Interviewer: The target is an HP0495 family protein from Desulfogranum: MKKKTLNIPVEGCKPEISYPCLWQYKIIGTDRDSIIDAVMDLLPTTDHLLANSHTSSGGRYVSMNLELVVQSEEQRLSLYDQLVKNPVIKIVL

The starting design is a 63-residue minibinder: MTELDKLLAILRKEYPNAEAEFNFVENGKRYYMVDDGKRLYYAVVEETFPDGSIRVTVEPANQ

Where do they meet?

Designer: The binder's strands cover target strand residues K26, I28, H54, Y61, K90, I91 and L93 and meet the target's S56–R60 loop. Its tail reaches target V84 and the following loop. Every structure and outcome here is a model's prediction, not a laboratory measurement.

Interviewer: Binder E26 forms a salt bridge with target K26. What does E26S do?

Designer: It ranks lower than the starting design. The mutant cannot be placed reliably on the target, so the contacts leave the cause open.

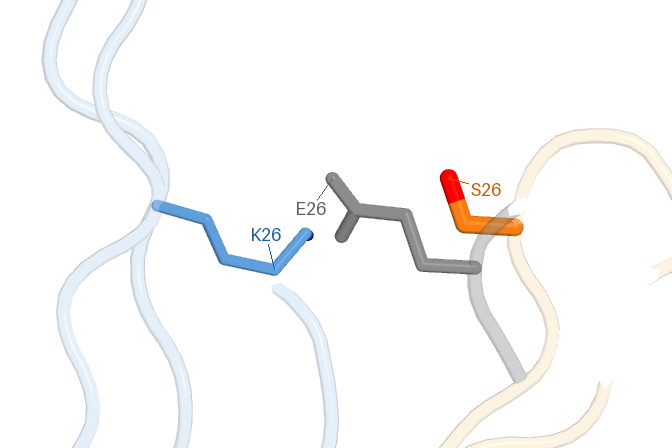
E26S beside target K26, with the old side chain gray, the new one orange and the target's residues blue. Throughout, dashed lines are the polar contacts of just the one model drawn; only those that persist from model to model count as bonds in the text.

Interviewer: And L4Y/E26L, which also changes a binder helix residue with no stable target contact?

Designer: It ranks about level and is not kept. Binder Y4 makes no lasting contact, L26 rests against target L93, and binder F24 gains target S63. Nonpolar contact may offset the lost salt bridge.

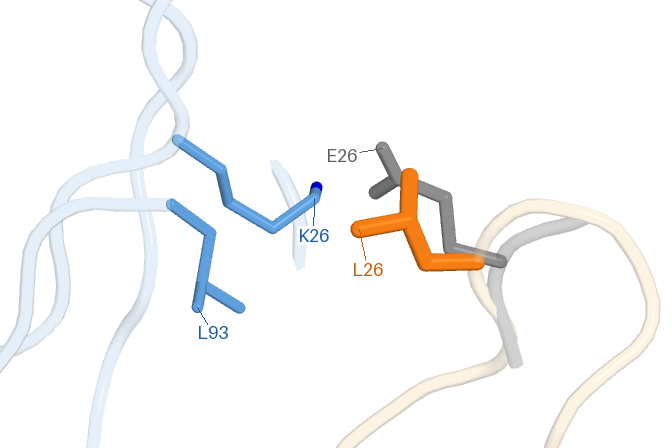
E26L with target K26 and L93.

Interviewer: Binder F24 lies against target K26, I28, H54 and L93, and binder L40 against target Y61 and K90. How does F24D/L40M fare?

Designer: The calculation strongly disfavors it, and its placement is uncertain. A charge on that largely nonpolar patch is probably costly, though the two mutations are not separated.

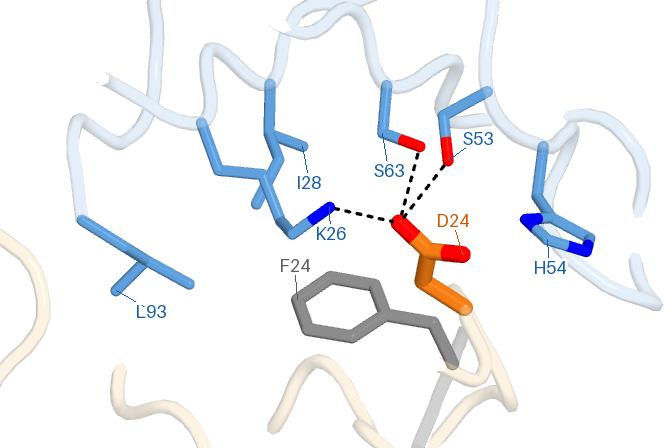
F24D among target K26, I28, H54 and L93.

Interviewer: What about F24V alone, on that same patch?

Designer: It underperforms in silico, with no dependable binding geometry. Valine is hydrophobic but probably too short to span the surface the ring covers.

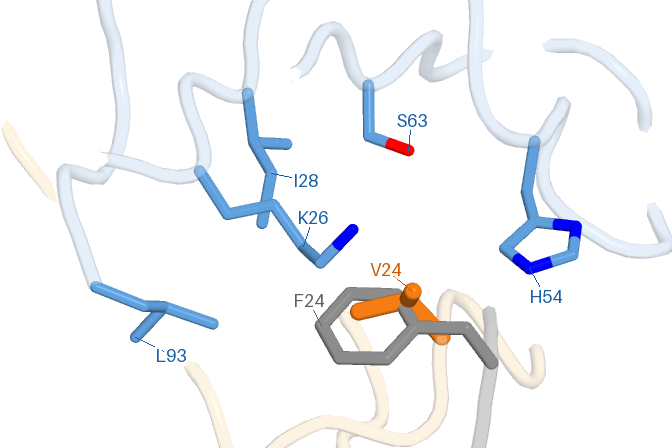
F24V with target K26, I28, H54 and L93.

Interviewer: In the binder's tail, N62 touches target V84 and pairs backbones with K90. Binder Q63 hydrogen-bonds to the target backbone at V84, N86 and I89. What happens with N62D/Q63L?

Designer: It ranks lower, and the complex is unresolved. Leucine cannot make an amide's side-chain hydrogen bonds, which may matter, as may the added charge.

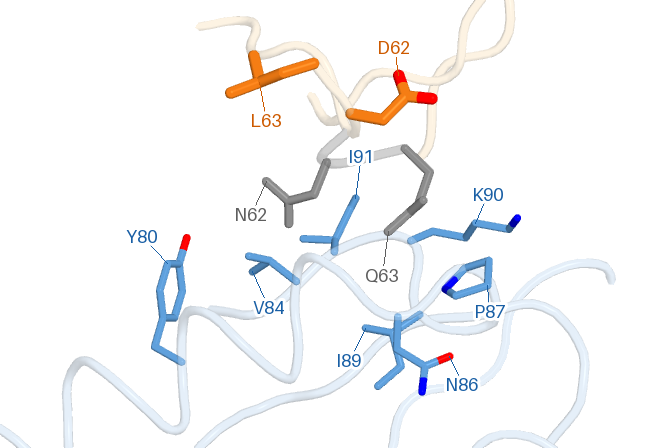
N62D/Q63L laid onto the earlier pose, near target V84, N86, I89 and K90.

Interviewer: Binder E21 hydrogen-bonds to target S56 and the backbone of G58, G59 and R60. How does E21Q compare?

Designer: It is disfavored, with no trustworthy pose. Glutamine has nearly the same shape, so the loop's backbone NH groups probably prefer a charged carboxylate.

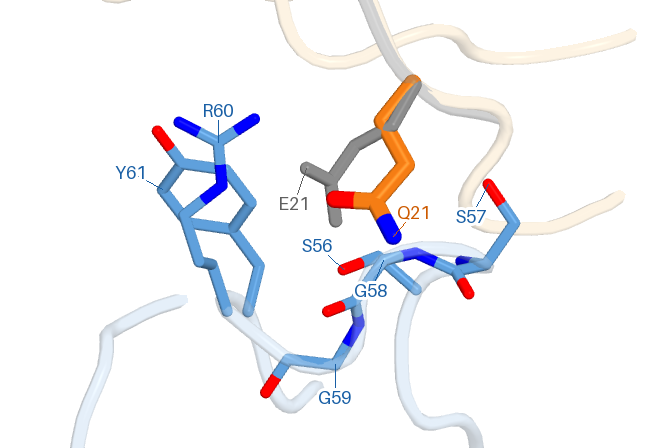
E21Q laid onto the earlier pose, beside target S56 through Y61.

Interviewer: Binder F22 pairs backbones with target S57, while binder M33 touches target I28, Y61 and I91. What comes of F22H/M33W?

Designer: It ranks far lower and has no reliable placement. Tryptophan may be too bulky where flexible methionine fits, but histidine could contribute too.

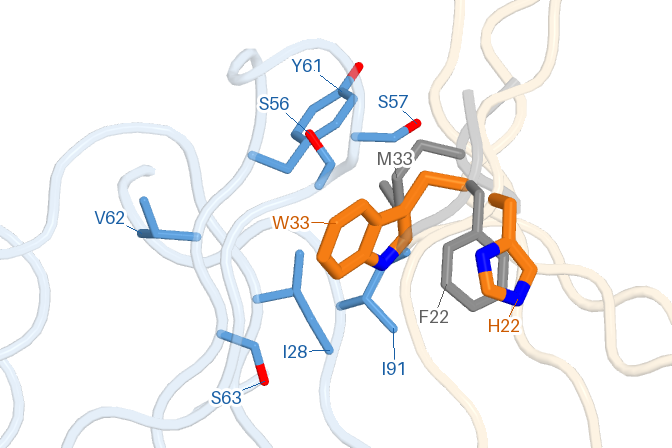
F22H/M33W with target I28, S57, Y61 and I91.

Interviewer: And E21A/F22L, changing both residues that hold the target loop around S57?

Designer: The pair underperforms in silico, leaving the pose uncertain. Alanine cannot supply glutamate's hydrogen bonds, a plausible cause, although leucine's share is unknown.

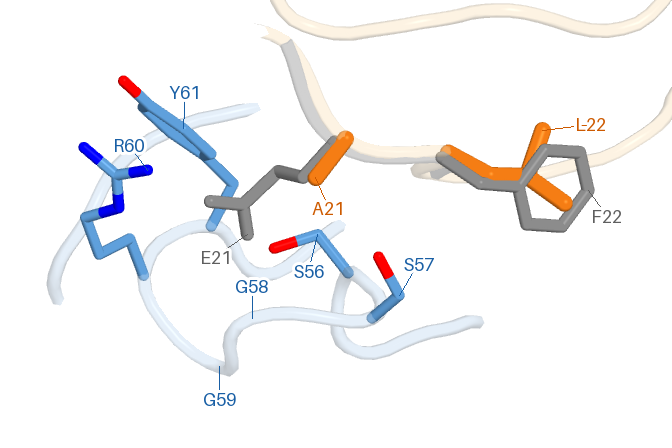
E21A/F22L laid onto the earlier pose, along target S56 through Y61.

Interviewer: L40F/N62Y changes the leucine beside target Y61 and K90 and the asparagine beside target V84. What is the result?

Designer: It is heavily disfavored by the calculation, and no clear arrangement emerges. Either larger ring might crowd the area around target K90.

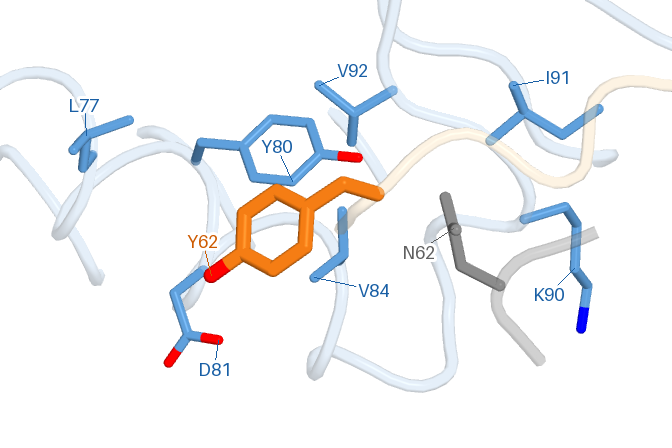
N62Y laid onto the earlier pose, near target Y80, V84 and K90.

Interviewer: Binder Y15, in a loop, has no persistent contact, and binder N23, on the first strand, touches target S56. What does Y15L/N23L give?

Designer: It far outperforms the start in silico and becomes the running best. L15 meets target M1, and L23 lies against target Y61. Binder F24 gains target S63, while binder M33 and A61 loosen from target I28 and I91, respectively. Leucine plausibly suits the aromatic Y61 better than asparagine does, but neither mutation can take sole credit.

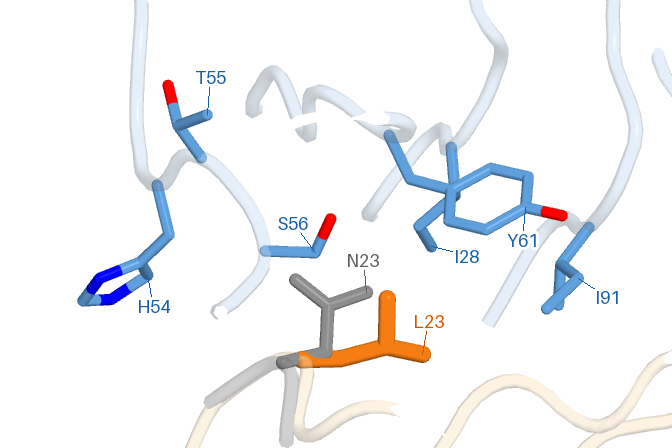
N23L with target I28, S56 and Y61.

Interviewer: On that background, binder E26 still pairs with target K26. Binder V58, on the fourth strand, touches target M1 and bonds to K2 through the backbone. What about E26A/V58P?

Designer: The ranking is essentially unchanged, so neither is kept. A26 only grazes target K26, and P58, lacking a backbone NH, has no stable contact. Those interactions seem dispensable here.

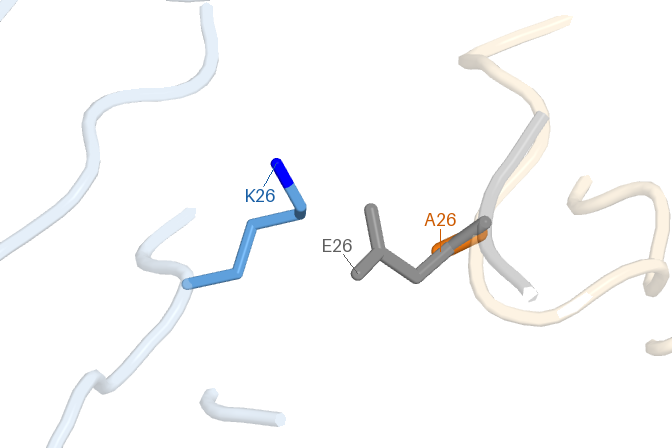
E26A beside target K26.

Interviewer: Neighbouring binder E59 touches target K4 and hydrogen-bonds to its backbone. How does E59H do?

Designer: It ranks higher and joins Y15L/N23L in the running best. H59 has no consistent target contact. The backbone of binder Q63 gains a hydrogen bond to target K90, and binder N62 loses its packing against target V84. These shifts do not clearly explain the gain.

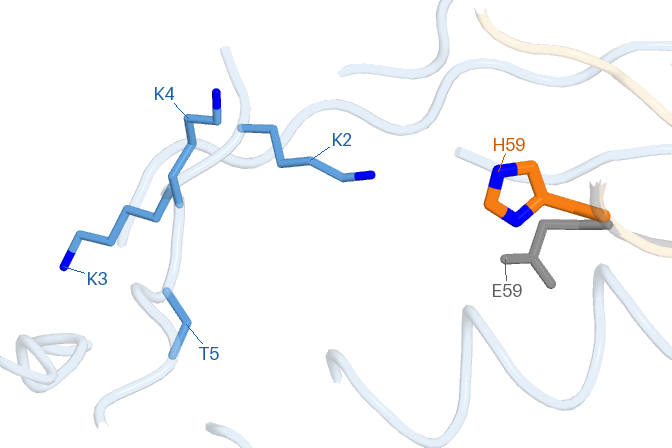
E59H with target K2 through T5.

Interviewer: Binder A61, in the tail, now just brushes target K90 and I91. And A61V?

Designer: It underperforms the running best in silico. Valine contacts both more fully, but binder N62 loses the hydrogen bonds it now makes to the backbone of target V84, N86 and I89. The extra bulk may displace the tail.

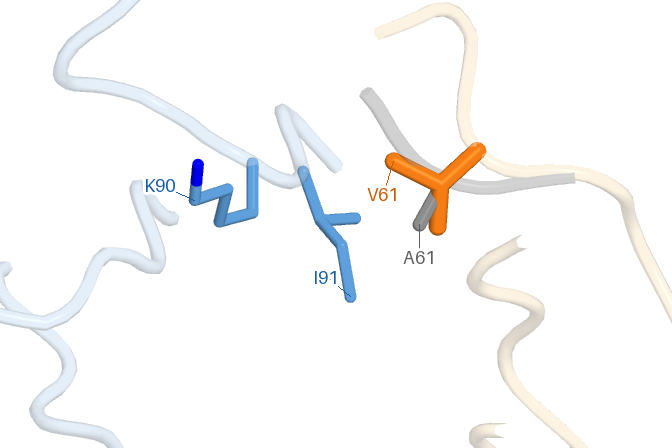
A61V beside target K90 and I91.

Interviewer: Binder E21 now also forms a salt bridge with target R60, and binder F22 still pairs with target S57. What does E21T/F22Y do?

Designer: It ranks far lower. Y22 keeps the backbone pairing but loses another hydrogen bond to target S57, and T21 touches only target Y61. Losing the carboxylate's network is the likely cause, consistent with E21Q, though tyrosine may add to it.

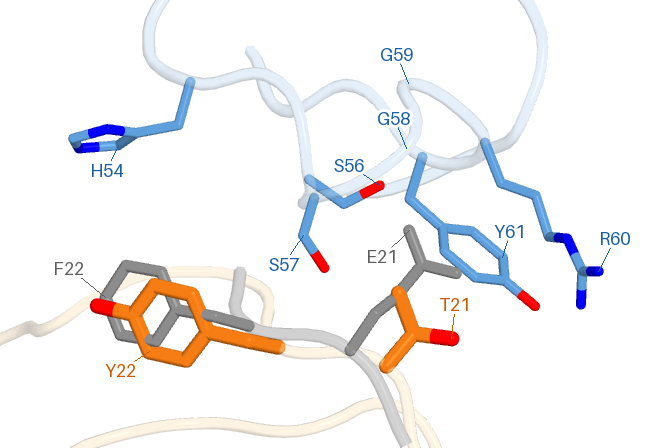
E21T/F22Y with target H54 and S56 through Y61.

Interviewer: Binder Y31, on the second strand, leans on target L93. How does Y31V fare?

Designer: The calculation disfavors it. V31 has no steady partner, binder L23 shifts from target Y61 to I28 and S56, and the tail loses hydrogen bonds to target N86 and K90. The ring's reach probably helps seat the sheet.

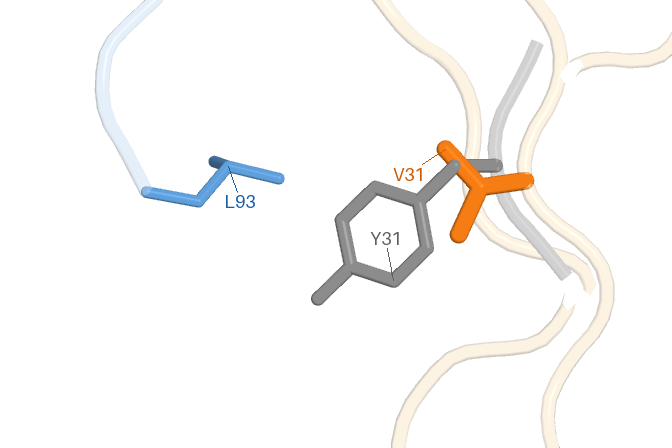
Y31V beside target L93.

Interviewer: Binder L40, on the third strand, now rests against target K90. What about L40N?

Designer: It ranks lower. N40 hydrogen-bonds to target Y61 but leaves K90, and binder N62 trades its bonds to the backbone of target V84, N86 and I89 for bonding to that of K90. Leucine against lysine's nonpolar stem may help position the tail.

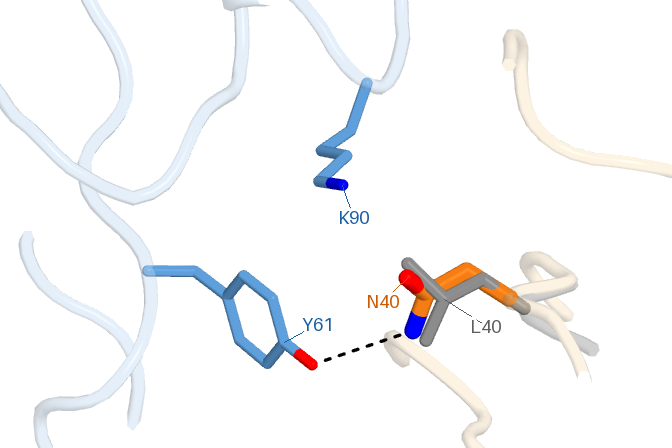
L40N with target Y61 and K90.

Interviewer: Which design is best overall?

Designer: Y15L/N23L/E59H, which ranks far above the start and has a confidently predicted interface: MTELDKLLAILRKELPNAEAEFLFVENGKRYYMVDDGKRLYYAVVEETFPDGSIRVTVHPANQ

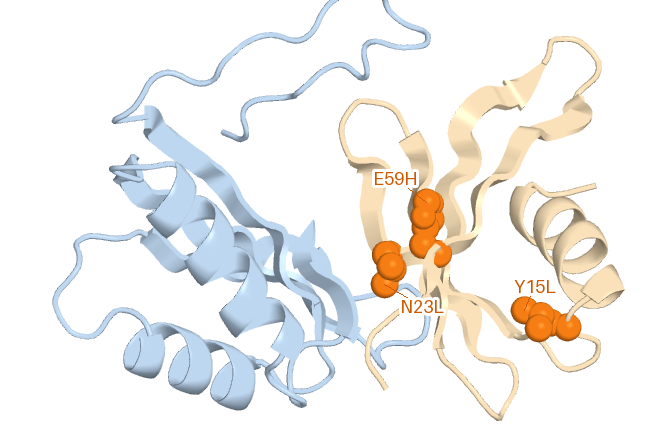
The final complex, with the target pale blue, the binder pale orange and the side chains of Y15L/N23L/E59H as orange spheres.

Interviewer: What does this target want from a binder?

Designer: The predictions favor a hydrophobic sheet face with polar anchors at its edges. At one edge, a carboxylate at binder position 21 holds the target's S56–R60 loop, beside the backbone pairing of binder F22. At the other, the amide of binder N62 bonds to the target backbone at V84, N86 and I89.

Between them, binder aromatics F24, Y31 and Y42 gather around target L93, while nonpolar binder L23, M33 and L40 cover target Y61, I91 and K90. Leucines at binder 15 and 23 are favored as a pair, and histidine at 59 for unclear reasons.

On the binder, the predictions argue against removing the charge at 21, shrinking 24 or 31, or placing serine at 26, asparagine at 40 or valine at 61. Large rings at 33, 40 and 62 are also suspect, though that evidence comes only from double mutants.